Substitutions in a minibinder against a SET domain-containing protein

The target is a SET domain-containing protein from Actinomycetes, possibly just one domain of it.

Target sequence: MRGGLGDEVHANGVRIVMDRDKGRCVVSARRFAPGETVVAGDVERAVPIRTNHSFQVGWDTHVDLTTPARDINHSCEPNTGIRDNDRGGFDFVALREIFPSEEITWDYETSEYVSIAVSRCLCGENRCRSAIRGFKYRQEDETWQPTHLAGYLREEYDAVSTAREASGAGRHPVAREV

Starting binder sequence: PSQVKMSYEDDQELTEVIMKAYKEGSAEDARAAGLKFLEEYAEEHGNITSEEDFEQYENYIDAVIKQLQ

A model of the two together, with the target as the first chain:
């Protein structure tokens, strides 16, 4: 019953640990292959008021996901991406191979239109964005090409991306000789 | 989250305190209740210490109240 403290393994091989600065963190207890579902995020309840821990799944729809999904922290260089599931929540899908002891993370800006949960990011990644303001503002970086995005945001992302390609990707005449 | 010091459960309690005070009183009562919760939480847990931490939760309290209006 009492293995190591904080060592209980949740479904599918993750566990919750406590970080002094970030609170609860979800860490891998096994290897995950690219494309594998690491955590299935079921809806625990729809909430009328968005909170620091709620998930935006629609333009006007916010939910609490079940543990361990609701404890997965943000990273600017995450190892999972979200995918809408048929239960109204998100699955957290490995973007690359994940090894035991890695923290499981996702990019909050792929679902939160305007974020209030992270004012100063502590992910520690080389390309940390410092402030996590939400999808609305993340789109200002024209190089951003999320492969995993909340479904309710897909149409806006595709429209913006298409408009940028049209304005910047017109056929070029033959380059002038210099 | 990288900056979210309250657990899910404590954050829910803060939010419920704000909503209750709003329903029974006013936006001003809700804000006072949220700030009191934040002050007591910070004293009890010691993990909300910087001016940035307090500002984040003060803004969160205001954001919750705005949603109620």
């Amino acid at each position: 019953m009492r293995g190591g403290l904080g060592d209980e393994v949740h479904a599918n091989g993750v566990r919750i640990v406590m970080d002094r600065d970030k609170g609860r963190c979800v860490v891998s207890a096994r290897r995950f292959a690219p494309g594998e579902t690491v955590v299935a995020g079921d809806v625990e309840r729809a909430v009328p008021i968005r909170t620091n821990h709620s998930f935006q799944v629609g333009w006007d729809t916010h939910v609490d996901l079940t543990t361990p999904a609701r404890d997965i922290n943000h990273s600017c260089e995450p190892n999972t991406g979200i995918r809408d599931n048929d239960r109204g929540g998100f699955d957290f899908v490995a973007l690359r191979e994940i090894f035991p002891s890695e923290e499981i993370t996702w990019d909050y800006e792929t679902s939160e239109y305007v974020s209030i949960a992270v004012s100063r990011c502590l992910c520690g990644e080389n390309r940390c964005r410092s402030a996590i303001r939400g999808f609305k503002y993340r789109q200002e970086d024209e190089t951003w090409q999320p492969t995993h995005l909340a479904g309710y945001l897909r149409e806006e992302y595709d429209a913006v991306s298409t408009a940028r390609e049209a304005s910047g990707a017109g056929r070029h005449p033959v380059a002038r000789e210099v | 989250p990288s900056q979210v010091k309250m657990s899910y459960e404590d954050d829910q309690e803060l939010t419920e305190v704000i909503m209750k005070a709003y329903k029974e009183g006013s936006a001003e009562d809700a804000r006072a209740a949220g700030l009191k919760f934040l002050e007591e939480y910070a004293e009890e847990h010691g993990n909300i210490t910087s001016e940035e931490d307090f500002e984040q939760y003060e803004n969160y309290i205001d954001a919750v109240i705005k949603q109620l209006q």

All structures and effects here come from comparing predicted interfaces, and none is measured.

Trial 1 makes the substitution P1M, and the binder is predicted to form a stronger interaction with the target than the starting design does. Pro1, at the tip of the binder's N-terminal loop, rests only against the target's Tyr108. Met1 keeps that contact and also reaches the target's His53, Phe55, Trp106 and Glu112, while binder Gln3 gains packing on target Leu122. A long, flexible, nonpolar side chain probably fills this largely aromatic site better than a compact proline ring. P1M is carried forward.

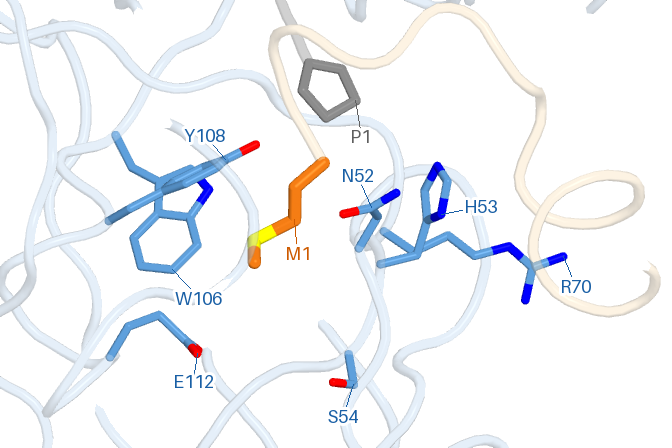
P1M near target His53, Trp106 and Tyr108, with the old binder laid onto the new pose and the old side chain in gray, the new in orange and target residues in blue. These views use one predicted model apiece and draw its polar contacts as dashes; the description keeps to bonds found in a majority of the models.

Trial 2 introduces S7P, and predicted affinity improves over the best design so far. Serine and proline alike only graze the target's Arg24 and His53. Elsewhere, binder Val64 takes over from Leu68 against target Ile49, and binder Lys5 leaves target Asp21. These shifts offer no clear explanation, though proline may stiffen the loop just before helix 1. S7P is kept.

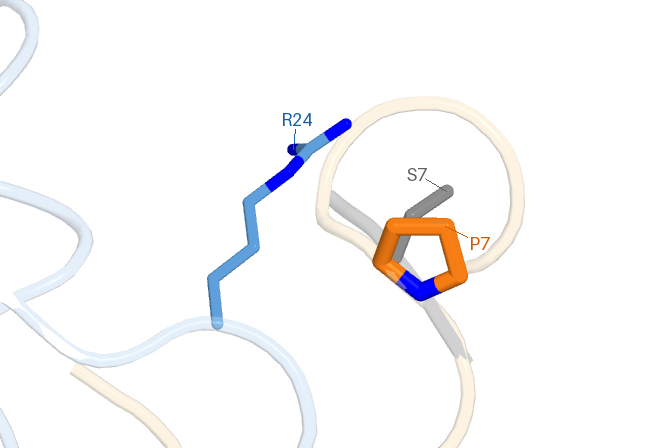
S7P beside target Arg24.

Trial 3 pairs Y8F with E52F, and the variant's computed affinity is far lower than that of the best design so far. In binder helix 1, Phe8 packs against the target's His53, Asp64 and Arg70 as Tyr8 does, but lacks the hydroxyl that hydrogen-bonds to Asp64. In binder helix 3, replacing Glu52 removes a salt bridge to target Arg120, and Phe52 finds no stable partner. Binder Met1 also slips from the target's Phe55, Trp106 and Tyr108. The decline cannot be assigned to either substitution alone, and both are dropped.

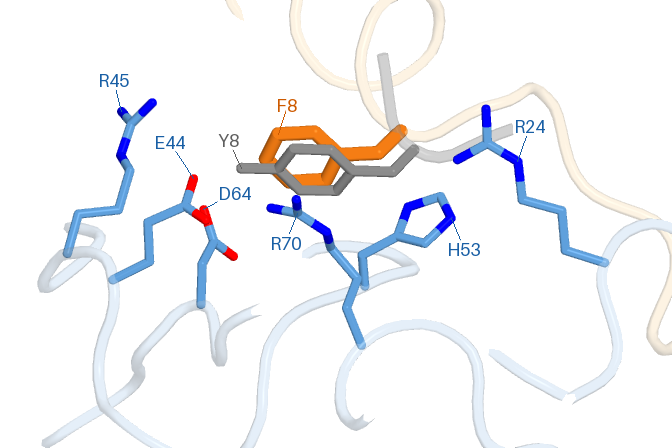
Y8F among target His53, Asp64 and Arg70.

Trial 4 tests Y57Q, with which the binder is expected to bind less tightly. Tyr57, in helix 3, hardly reaches the target's Asn52, whereas Gln57 hydrogen-bonds to it. However, binder Ser2 and Gln3 lose hydrogen bonds to target Asn73, and binder Val4 comes away from Asn52. The new bond apparently does not make up for a loosened N-terminal loop, and Tyr57 stays.

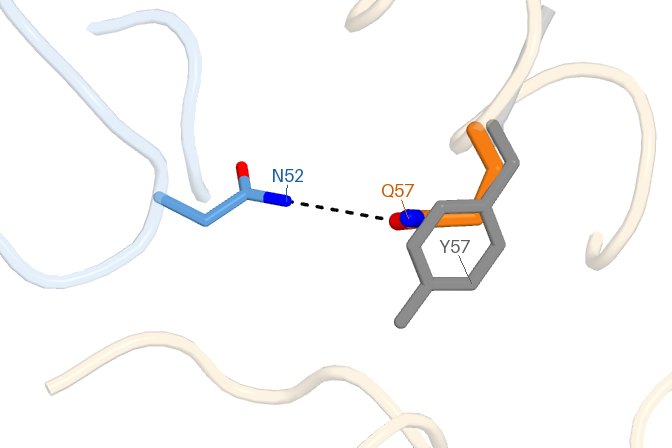
Y57Q beside target Asn52.

Trial 5 makes Y8R, and in silico affinity falls far below that of the best design so far. Arg8 forms a salt bridge with target Glu44, but gives up tyrosine's contact with Asp64 and brings a positive charge close to the target's Arg70. Binder Glu9 also loses its salt bridge to target Arg24. Repulsion and lost contacts likely outweigh the gains, which include new hydrogen bonds to the target's His53 and Asn52. Tyr8 stays.

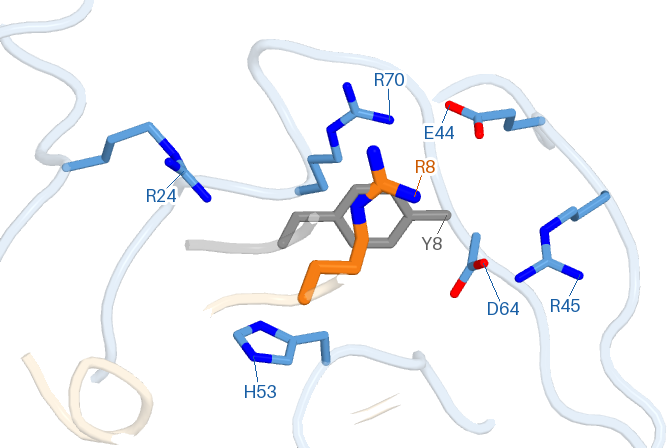
Y8R among target Glu44, Asp64 and Arg70.

Trial 6 introduces P7T, which is predicted to weaken binding. Thr7 packs on the target's Arg24, which proline only brushes, but binder Ser2 loses its hydrogen bond to target Asn73 and binder Val64 leaves target Ile49. Proline has now outperformed both serine and threonine, suggesting that this position matters more for shaping the loop than for touching the target. Pro7 is retained.

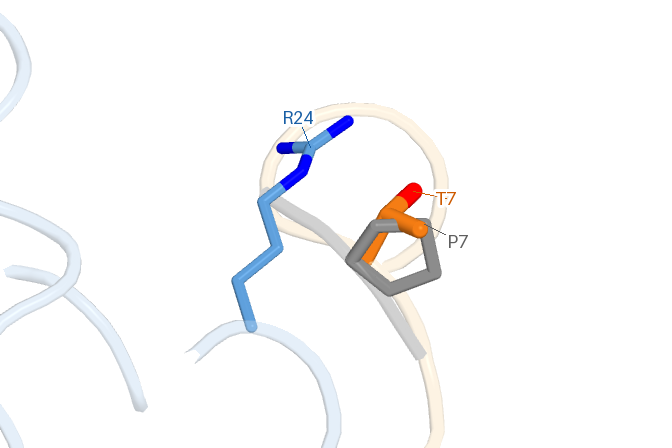
P7T beside target Arg24.

Trial 7 tests Y8W, and the modelled interaction is weaker than that of the best design so far. Trp8 preserves the packing against the target's His53, Asp64 and Arg70, but not the hydrogen bond to Asp64. Every replacement tried for Tyr8 loses that bond, so the site seems to favor a ring carrying a well-placed hydroxyl. Tyr8 stays.

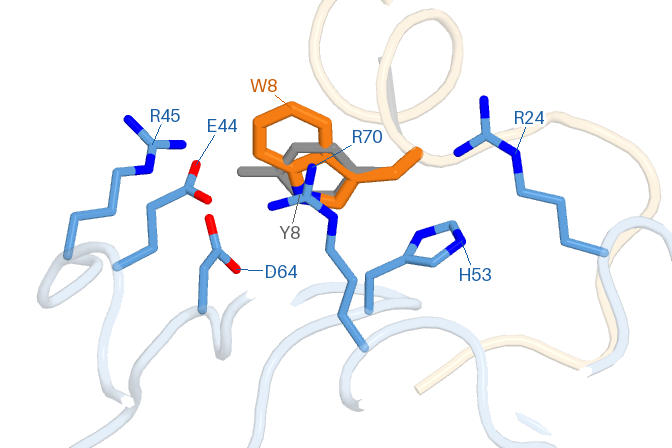
Y8W among target His53, Asp64 and Arg70.

Trial 8 makes Y60H, and predicted affinity declines sharply. Tyr60, in binder helix 3, lies against the target's Thr51, Asn52 and Ile116. His60 keeps the contacts with Thr51 and Asn52 and adds a hydrogen bond to the latter, but no longer reaches Ile116. The smaller, more polar ring probably covers this surface less well, and new hydrogen bonds elsewhere do not compensate. Y60H is dropped.

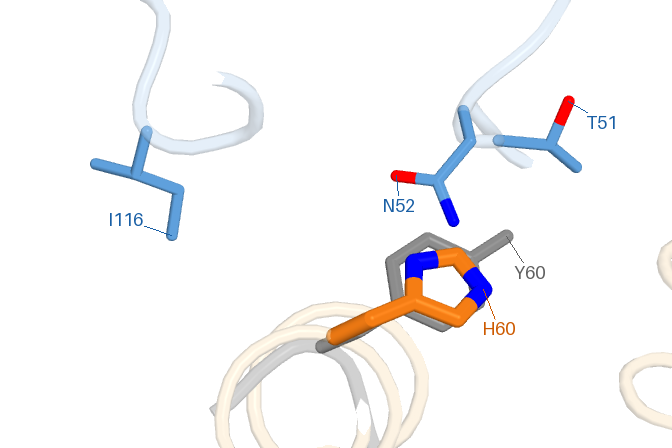
Y60H near target Thr51, Asn52 and Ile116.

Trial 9 combines Q3Y and D11L, and the variant's computed affinity is much lower than that of the best design so far. In the binder's loop, Tyr3 retains glutamine's contacts and adds others with the target's Lys22, Val118, Cys121 and Cys123. In helix 1, Leu11 still packs on the target's Asn52 and His53, but cannot hydrogen-bond to them as Asp11 does. Leaving those polar groups unpaired is a plausible cost, although the bulkier Tyr3 could also be responsible. Neither substitution is kept.

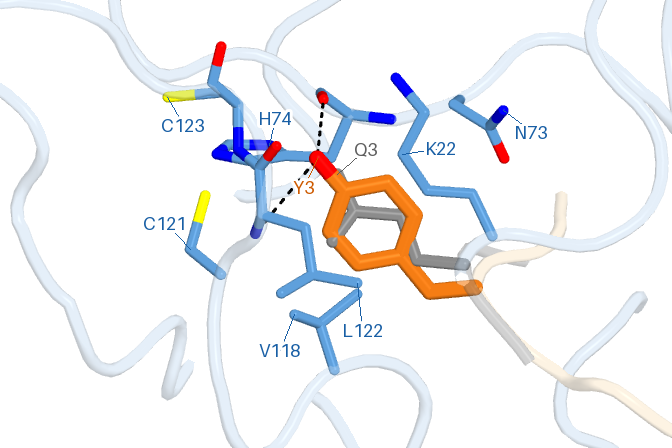
Q3Y near target Lys22, Asn73, Val118 and Leu122.

Trial 10 tests Y60Q, with which the binder is expected to bind far less tightly. Gln60 touches only the target's Asn52, giving up Thr51 and Ile116. Histidine and glutamine both lose Ile116 and both fare much worse, which suggests that tyrosine's reach and broad aromatic face are what count here. Tyr60 remains.

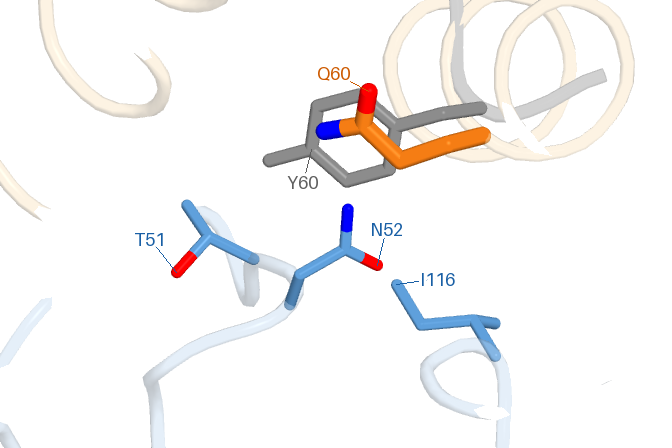
Y60Q near target Thr51, Asn52 and Ile116.

Trial 11 introduces T15Y, and in silico affinity declines relative to the best design so far. Thr15, in binder helix 1, only skims the target's Ile49 and Thr51, while Tyr15 packs on both and on Pro48. Meanwhile binder Met19 and Val64 lose contact with Ile49, though Leu68 gains it. The large ring may be displacing useful packing more than adding to it. Thr15 stays.

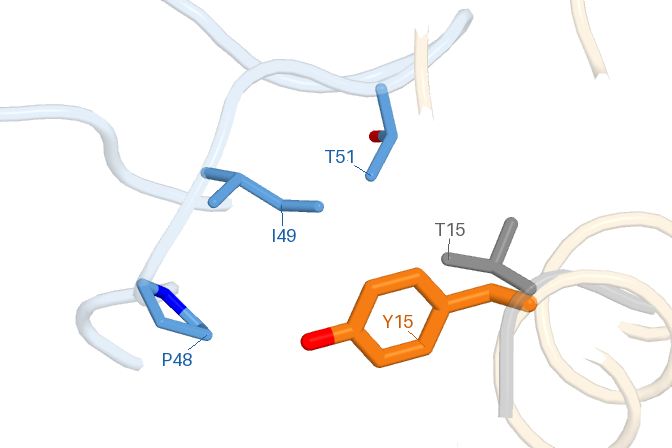
T15Y near target Pro48, Ile49 and Thr51.

Trial 12 pairs S2G with D11E, and binding is predicted to improve. Binder Ser2's hydrogen bond to target Asn73 gives way to one from the Gly2 backbone to target Tyr108. Glu11 keeps aspartate's hydrogen bonds to the target's Asn52 and His53 and adds one to the Asn52 backbone. Binder Val4 also gains a backbone hydrogen bond with target Lys22, and binder Lys5 returns to target Asp21. Glycine's flexibility and glutamate's extra length may both help, but their contributions cannot be separated. Both are carried forward.

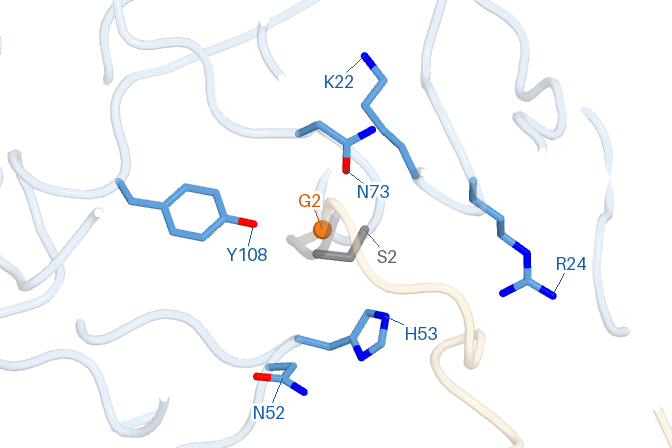
S2G near target Asn73 and Tyr108.

Trial 13 combines E11Q and N59M, and the modelled interaction is far weaker than that of the new best design so far. Binder Gln11 still packs on the target's Asn52 and His53 and hydrogen-bonds to Asn52, but loses the bonds to His53 and the Asn52 backbone. In helix 3, Asn59 has no lasting target contact, and Met59 only grazes target Ser119. The contacts point toward position 11, though this pair alone cannot establish that. Both are dropped.

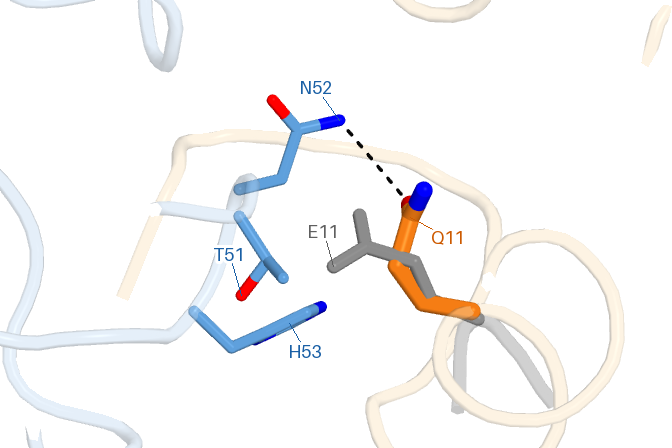
E11Q near target Thr51, Asn52 and His53.

Trial 14 makes E11K, and predicted affinity drops steeply. The variant yields no reliable bound structure, so its contacts cannot be read. Lysine reverses the charge, and its side chain cannot accept hydrogen bonds, which plausibly makes it a poor stand-in for glutamate beside the target's Asn52 and His53. Glu11 stays.

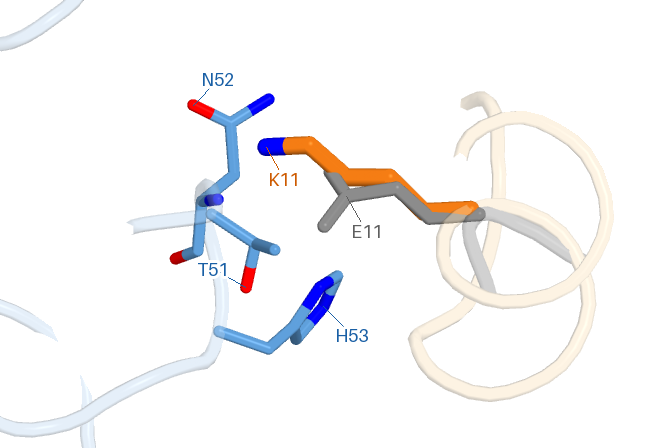
E11K near target Asn52 and His53, with the variant laid onto the earlier design's pose.

Trial 15 tests E11Q alone, and computed affinity is far lower than that of the best design so far. Gln11 packs against the target's Asn52 and His53 but makes none of glutamate's hydrogen bonds. E11Q is therefore enough for a large predicted loss without N59M. Since glutamine is nearly the same size as glutamate, the charged carboxylate appears to be what matters. Glu11 is retained.

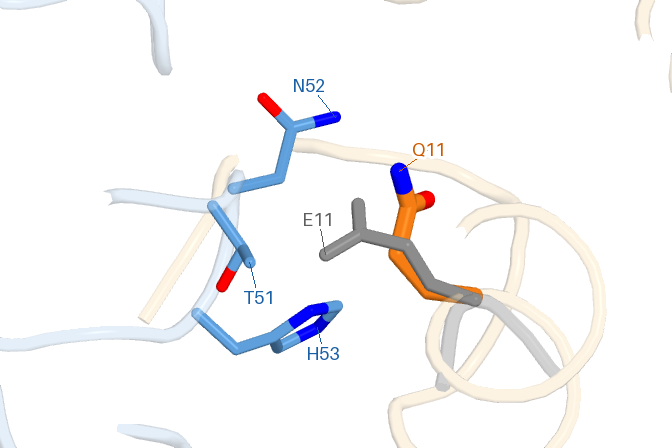
E11Q on its own near target Thr51, Asn52 and His53.

The best design overall comes from trial 12 and carries P1M, S2G, S7P and D11E. It is predicted to bind far better than the starting design, with a confidently modelled interface.

Final binder sequence: MGQVKMPYEDEQELTEVIMKAYKEGSAEDARAAGLKFLEEYAEEHGNITSEEDFEQYENYIDAVIKQLQ

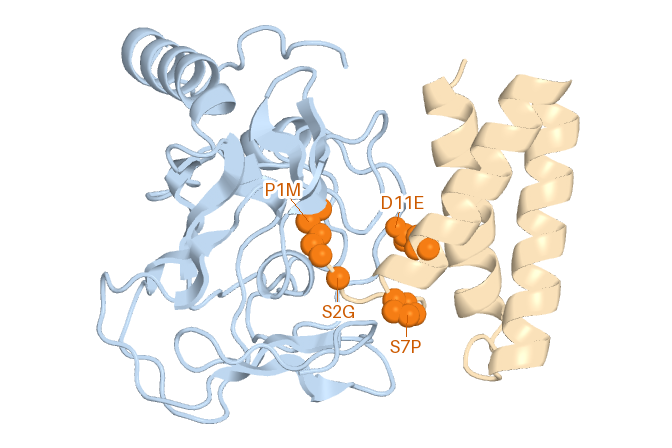
The whole final complex, with the target in pale blue, the binder in pale orange and side chains that differ from the start as orange spheres.

Against this target, the predictions favor a closely fitted N-terminal loop, with a long nonpolar side chain at binder position 1 against the target's Phe55, Trp106 and Tyr108, and proline at position 7. Glycine at position 2 is favored in combination with Glu11. In helix 1, they favor tyrosine at position 8, hydrogen-bonded to target Asp64, and a carboxylate at position 11 facing target Asn52 and His53. In helix 3, they favor tyrosine at position 60, spanning target Thr51, Asn52 and Ile116.

The predictions disfavor positive charge at binder positions 8 and 11, loss of the Tyr8 hydrogen bond or the position 11 carboxylate, smaller polar residues at position 60, and a bulky ring at position 15. They also caution against gaining a local contact at the expense of the loop's hold on the target.